Student: A tryptophan sits among the helical residues of a site on the chemoreceptor zinc-binding protein from Spirosoma, and an 83-residue minibinder is modelled against it.

The target sequence is: MHCRKNDPHRVEQRTGQEDLLAYWLTAIAEFHSLHTQLSDCLAVHNHSLTSSPETAQWIGQCSVRQVKTLIATMHNELEALLNDANQFERLTKREGYEQLATHVNHVRHLNQQAKTLLCLASLPTG

The starting binder is: SEEYKKKLRKELIEHIFKAAGYLYDMQKAMKIEDKKEREKKLKKLKKEYEIQKDLINEKIKVLGLEGLKEIIKELKKKLKKIL

In silico complex, binder last:
Amino acid sequence: MHCRKNDPHRVEQRTGQEDLLAYWLTAIAEFHSLHTQLSDCLAVHNHSLTSSPETAQWIGQCSVRQVKTLIATMHNELEALLNDANQFERLTKREGYEQLATHVNHVRHLNQQAKTLLCLASLPTG
Amino acid sequence: SEEYKKKLRKELIEHIFKAAGYLYDMQKAMKIEDKKEREKKLKKLKKEYEIQKDLINEKIKVLGLEGLKEIIKELKKKLKKIL
Repeated sequence: MHCRKNDPHRVEQRTGQEDLLAYWLTAIAEFHSLHTQLSDCLAVHNHSLTSSPETAQWIGQCSVRQVKTLIATMHNELEALLNDANQFERLTKREGYEQLATHVNHVRHLNQQAKTLLCLASLPTG
Repeated sequence: SEEYKKKLRKELIEHIFKAAGYLYDMQKAMKIEDKKEREKKLKKLKKEYEIQKDLINEKIKVLGLEGLKEIIKELKKKLKKIL
């Protein structure tokens, strides 16, 4: 985070739930981008044709197994999150906010794991 | 109106996917070896990404939580490629 924004004219009342929802959707946009990047990374590797067993295959400094596992996790977790989010409108305002905040933290955690693996995948093997 | 809200939801979905595309492009741009070209491209892409974030925020303020079920349905439909 690069900036501290002290706005001296900040007298508005914001609904925390709407701000959190916008943040969640933005985090999902990032999630989609990262999932795509990991998938592309794996697809490039698979086109290189190797005789090595998968457990011994690497993309830069991360194993093919790590990349595949995270892709599968992201796929399953996104589906679960979207299904769970279908019920947000039925929850009380407090319950909806709390559940949404949990979703945001979950997506952010997965995004950080994906960023870490993409960074490792970009390093020289070996 | 409901027609207006339907239009906003479709636009919101477009903003989300455009934002994802710009983030992807920024990651590719970080690999550009020439520092001047890299910084120029990242600055442009970041500006485009921030525009999409602002549009998401604007449309959520109008839509609120009402209609979230429809937004989720459209997201799942568009994300089927990765699901």

How do the two fit together?

Tutor: Every structure and outcome here is computed, not measured. That tryptophan is the target's W24, and I72 on the binder's third helix lies against it. The same helix reaches target L78, L82 and F88. The binder's first helix runs along target L25, A29 and H32, and its second covers target A22. This design is our initial baseline, and a variant replaces the baseline only by scoring above it.

Student: What does K69N do on the binder's third helix?

Tutor: Predicted affinity falls sharply. Binder K69 makes a backbone hydrogen bond with target E89, whereas asparagine only rests against that residue. Removing a positive charge near target R90 might seem helpful, but the lost bond may matter more.

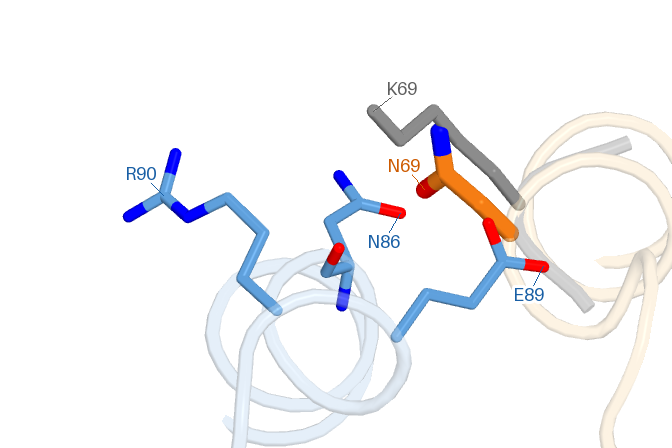
Binder substitution K69N, with the old side chain gray, the new one orange, and target N86, E89 and R90 blue. In every panel, a dashed line is a polar contact in that particular model; the text goes by what most predictions agree on, which may be fewer bonds.

Student: What about G21D, Q27E and Q52A together?

Tutor: That variant scores below the baseline. Binder positions 21 and 52 have no stable contact before or after. The binder shifts, and its position 27 leaves target Q37 to form a salt bridge with target K115, close to the like-charged E30. No single substitution can be blamed.

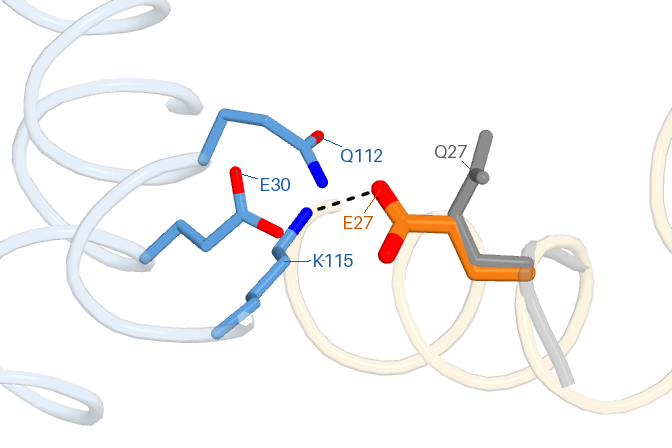
Q27E near target E30, Q112 and K115, with the old binder laid onto the new pose.

Student: And reversing a charge with K76E?

Tutor: It is predicted to weaken binding greatly. Binder K76 lies against target L82 and hydrogen-bonds to target N83. With glutamate, the binder has no reliable placement. Perhaps a shorter, acidic side chain covers that leucine poorly.

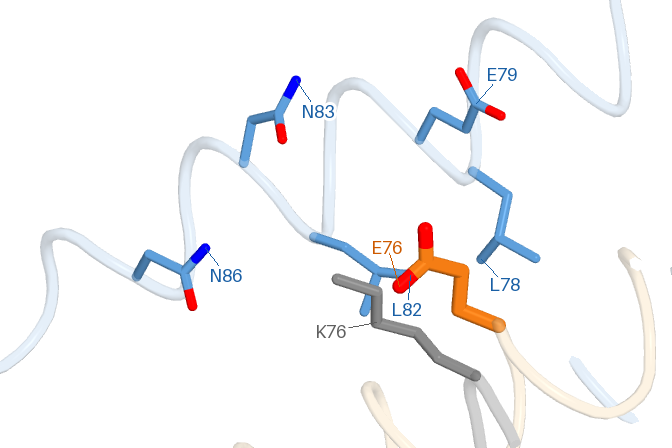
K76E beside target E79, L82 and N83.

Student: How does the combination of Q27E, K76M and I82S fare?

Tutor: It scores far below the baseline. In a shifted pose, binder E27 again pairs with target K115 near E30. Binder M76 trades target L82 and N83 for L78 and E79, while binder S82 gives up target H32 and only grazes H35. Their separate effects are unknown.

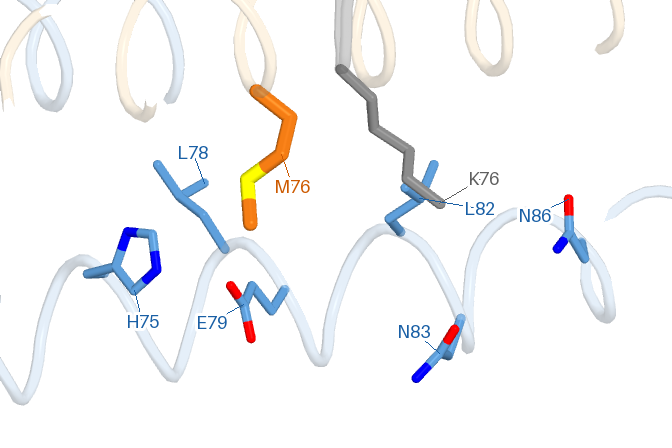
K76M among target L78, E79, L82 and N83.

Student: Suppose the substitutions are F17L, I72L and K76D.

Tutor: This is expected to be a much weaker binder, and its position on the target is uncertain. The original side chains touch target H32, W24 and L82, respectively. An acid at binder position 76 echoes K76E, though either leucine could also contribute.

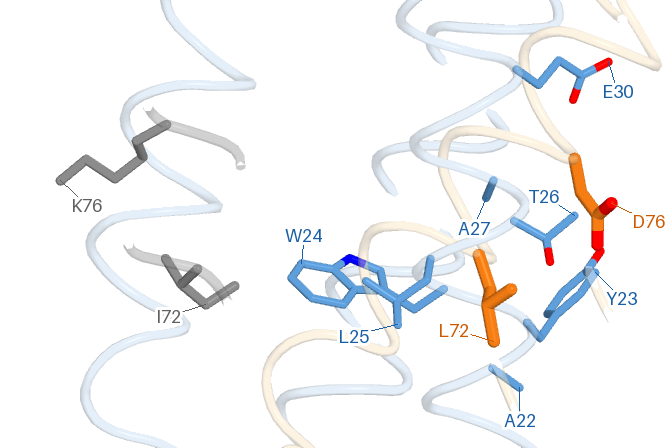
I72L and K76D laid onto the earlier pose, with target W24, L25 and T26.

Student: What of Q27V, E66P and K76F?

Tutor: Predicted affinity drops steeply, and no dependable pose emerges. Binder E66 only brushes target E89, but proline can disturb a helix, and phenylalanine cannot reproduce binder K76's hydrogen bond to target N83. These are possible causes only.

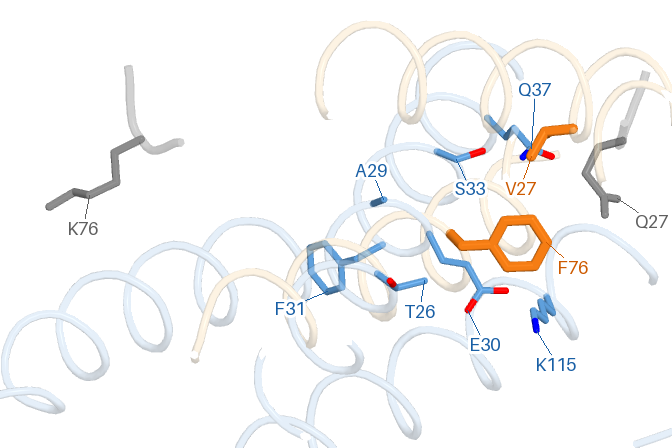
K76F and Q27V laid onto the earlier pose, with target E30, S33, Q37 and K115.

Student: And Y24I with I72V and K76M?

Tutor: Predicted affinity rises, and all three enter the baseline. The pose shifts, taking binder position 24 from target S33, Q37 and D40 to E30 and L34. Binder V72 keeps target W24 and reaches F88, while binder M76 stays on target L82. Binder Q27 also gains a hydrogen bond to target Q112. The new nonpolar side chains plausibly suit this seating, but the credit belongs to the group.

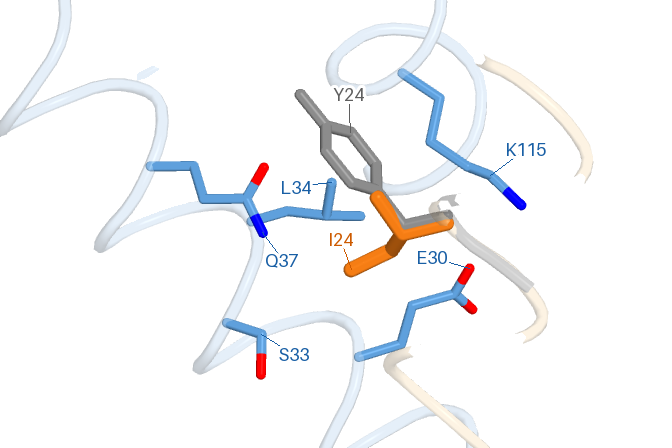
Y24I near target E30, S33, L34 and Q37, with the old binder laid onto the new pose.

Student: From that baseline, what does L65E do?

Tutor: It is expected to reduce affinity greatly. Binder L65 rests on target T92, while glutamate forms a salt bridge with target K93. The binder moves, and its F17, A20 and I24 lose their recently gained contacts with target A29 or E30. The new charge pair apparently cannot repay that rearrangement.

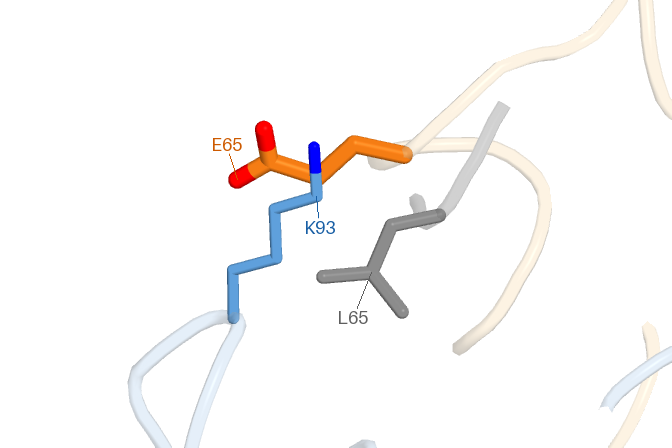
L65E and target K93, with the old binder laid onto the new pose.

Student: How about I16V, I24A and Q27K on the first helix?

Tutor: The variant scores far below the baseline and cannot be placed with confidence. Smaller side chains could weaken the packing of binder position 16 on target L25, and of position 24 on target E30 and L34. Lysine at binder position 27 might also repel target K115.

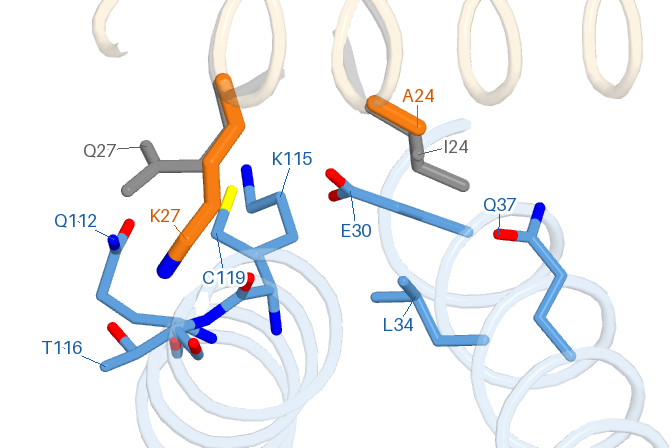
I24A and Q27K laid onto the earlier pose, with target E30, L34, Q112 and K115.

Student: What happens with I82Y, near the binder's end?

Tutor: Predicted affinity falls a long way. Binder I82 sits against target H32 and H35, and the tyrosine variant has no trustworthy pose. The ring may be too bulky beside those histidines.

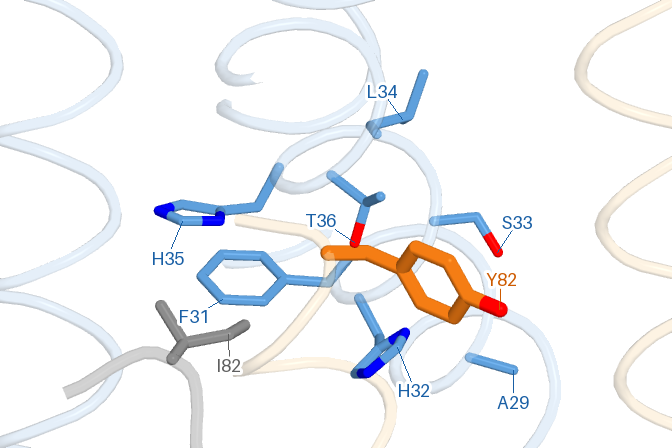
I82Y laid onto the earlier pose, with target H32, H35 and T36.

Student: And Q27E by itself?

Tutor: It is predicted to strengthen binding and joins the baseline. Like the glutamine, binder E27 hydrogen-bonds to target Q112 and lies against target K115, where a negative charge is plausibly welcome. Binder K61 also gains a salt bridge with target E18. The earlier variants containing Q27E have other substitutions and a different baseline, so they do not isolate its effect.

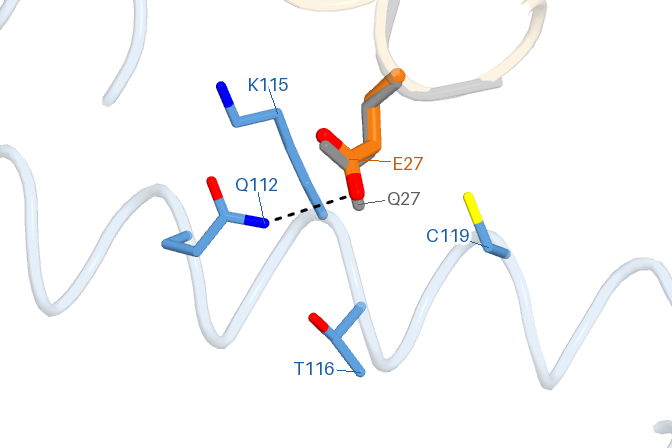
Q27E beside target Q112, K115 and C119.

Student: What does A20Q do on the first helix?

Tutor: It is expected to reduce affinity severely. Binder A20 fits against target A29 and E30, and with glutamine the pose becomes uncertain. The helices probably approach too closely there for a long side chain.

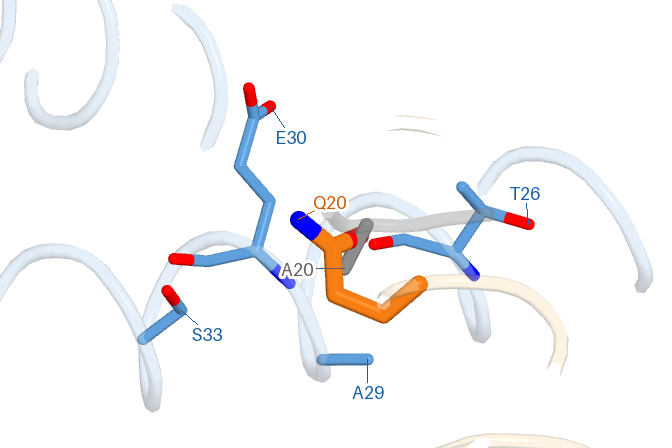
A20Q with target T26, A29, E30 and S33.

Student: What about A20S at the same spot?

Tutor: It also scores far below the baseline. Serine keeps both of alanine's contacts, although the salt bridge between binder K61 and target E18 disappears. The local contacts do not explain so large a fall, but burying a hydroxyl could be costly, and serine favors helices less than alanine does.

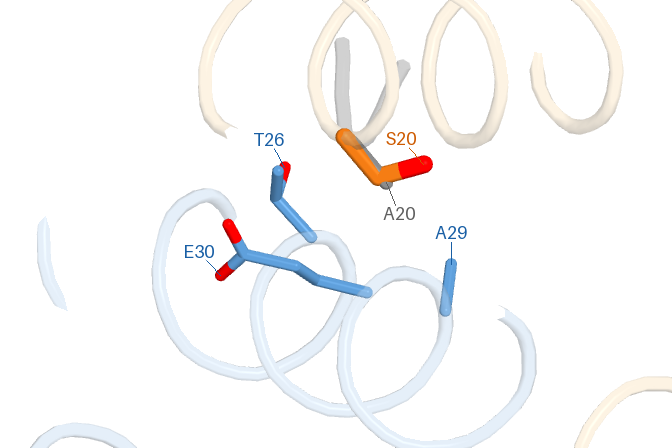
A20S with target T26, A29 and E30.

Student: How does V72L fare?

Tutor: It is expected to be a weaker binder. Binder V72 touches target W24, A85 and F88, whereas leucine keeps only F88 and adds L25. Elsewhere, binder N57 and K61 lose their polar links to target D19 and E18. The compact valine seems to fit better beside the tryptophan.

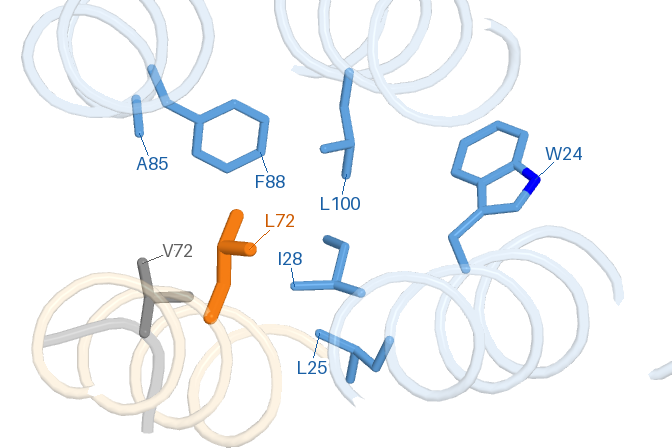
V72L among target W24, L25, A85 and F88.

Student: And A19R, L68D and K78M together?

Tutor: Predicted affinity falls heavily, with no reliable pose. Binder A19 and K78 only skim the target, but binder L68 lies against target F88. Aspartate is a poor partner for that nonpolar ring, making it a reasonable suspect, though its effect is not isolated.

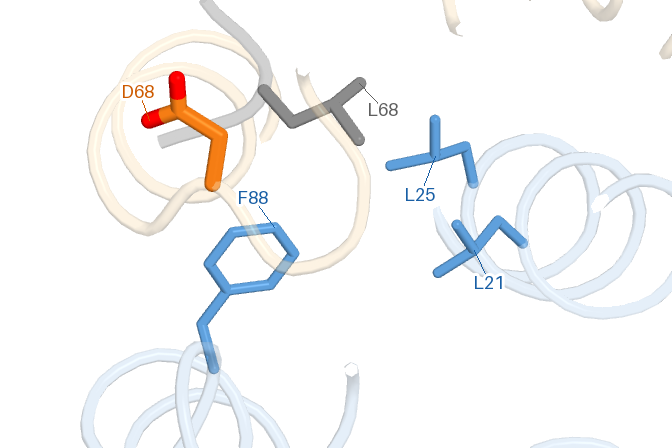
L68D laid onto the earlier pose, with target L21, L25 and F88.

Student: What if A20Q comes with E27F and K53N?

Tutor: That is predicted to weaken binding greatly. The binder shifts, and its Q20 hydrogen-bonds to the backbone of target L25. Binder F27 leaves target Q112 and K115 for A29 and E30, and binder position 53 loses target Y23. Binder I24 also comes off target E30 and L34. This is consistent with A20Q alone, but the other substitutions may add to the loss.

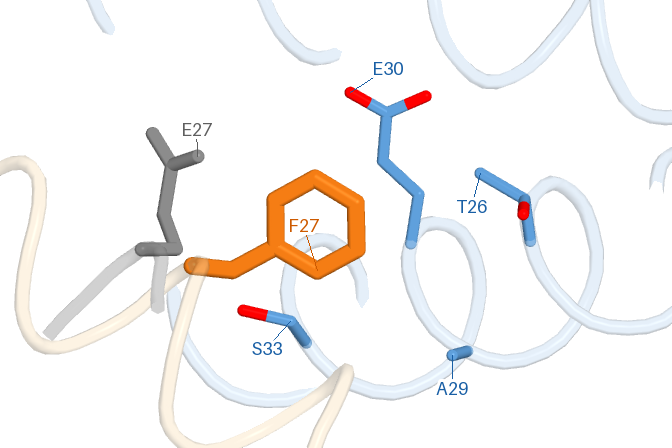
E27F near target A29 and E30, with the old binder laid onto the new pose.

Student: What does I82V do?

Tutor: It scores far below the baseline. Valine still touches target H32 and H35, and binder K78 gains a backbone hydrogen bond with target H32. Farther away, binder L65 and K69 lose target F88. That may matter, but the local contacts offer no explanation.

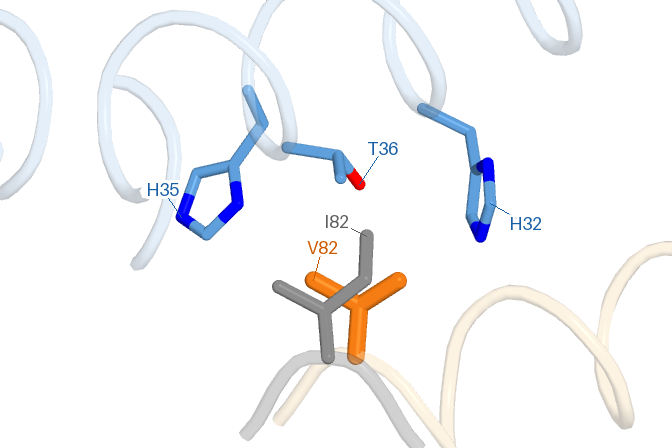
I82V beside target H32, H35 and T36.

Student: How about K80H on the same helix?

Tutor: Predicted affinity falls. Both side chains rest on target L82, so the contacts leave this unexplained. Lysine's charge or flexibility may be useful here.

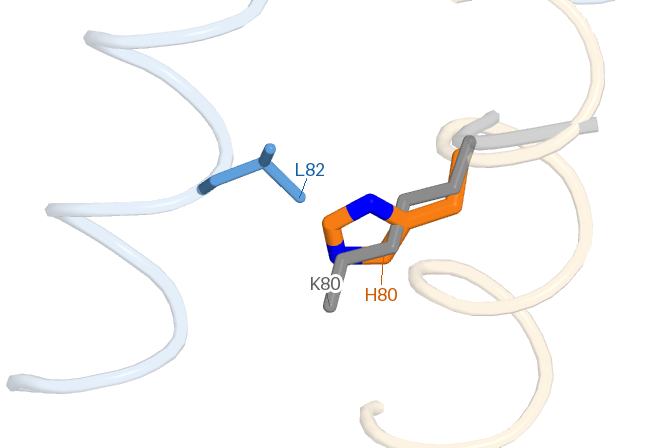
K80H beside target L82.

Student: And I82S alone?

Tutor: It is expected to enhance affinity and becomes part of the baseline. Serine only grazes target H32 and H35, but binder L83 gains target H35 and binder M76 gains target L81, while binder L65 loses target T92. A small polar residue may let its neighbors settle against the target. Smaller is not simply better, however, since valine scores far below isoleucine.

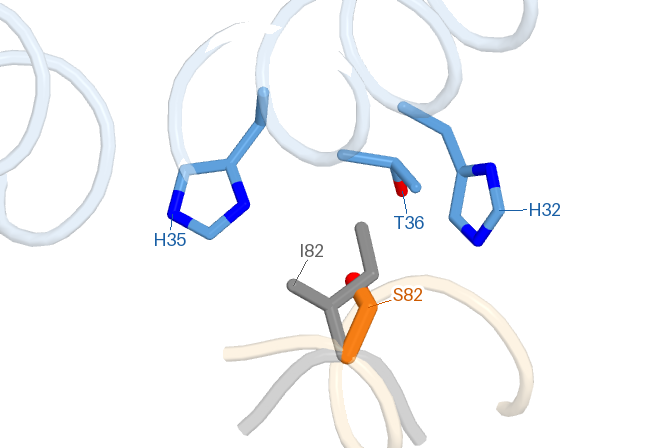
I82S beside target H32, H35 and T36.

Student: Which design comes out best overall?

Tutor: The one carrying Y24I, Q27E, I72V, K76M and I82S. It is expected to be a much stronger binder than the starting design, and its interface is predicted with confidence.

Its sequence is: SEEYKKKLRKELIEHIFKAAGYLIDMEKAMKIEDKKEREKKLKKLKKEYEIQKDLINEKIKVLGLEGLKEIVKELMKKLKKSL

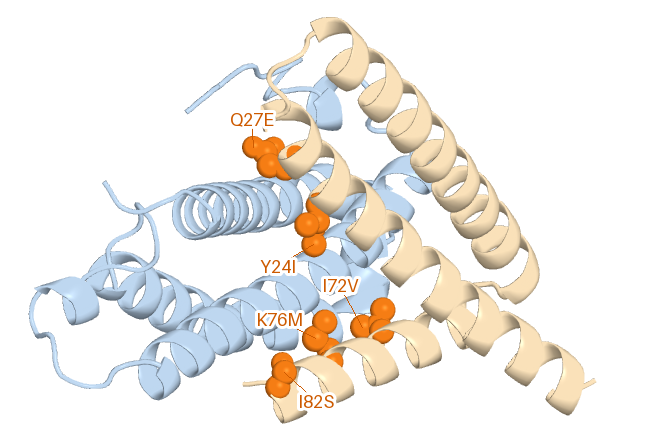
The whole final complex, with the target pale blue, the binder pale orange, and side chains that differ from the start as orange spheres.

Student: So what does this target want from a binder?

Tutor: The predictions favor a nonpolar face along the binder's third helix. Binder L65 and L68 meet target F88, and binder V72 fits against target W24, A85 and F88. Binder L75, M76 and L79 gather around target I28, with the methionine also reaching target L81 and L82. On the first helix, they favor a small alanine at binder position 20 against target A29 and E30, flanked by the nonpolar I16, F17 and I24. The gain from binder I24, V72 and M76 is seen only as a set.

Polar contacts border this core. The predictions favor glutamate at binder position 27, beside target Q112 and K115, and lysine at binder positions 69 and 80. In the best model, binder K53 and N57 engage target D19, and binder K61 pairs with target E18. At binder position 82, serine is preferred to isoleucine, valine or tyrosine.

They disfavor glutamate at binder positions 65 and 76, possibly aspartate at 68, glutamine or serine at 20, and leucine in place of valine at 72. They also suggest judging a new salt bridge by what happens to the packing across the rest of the interface.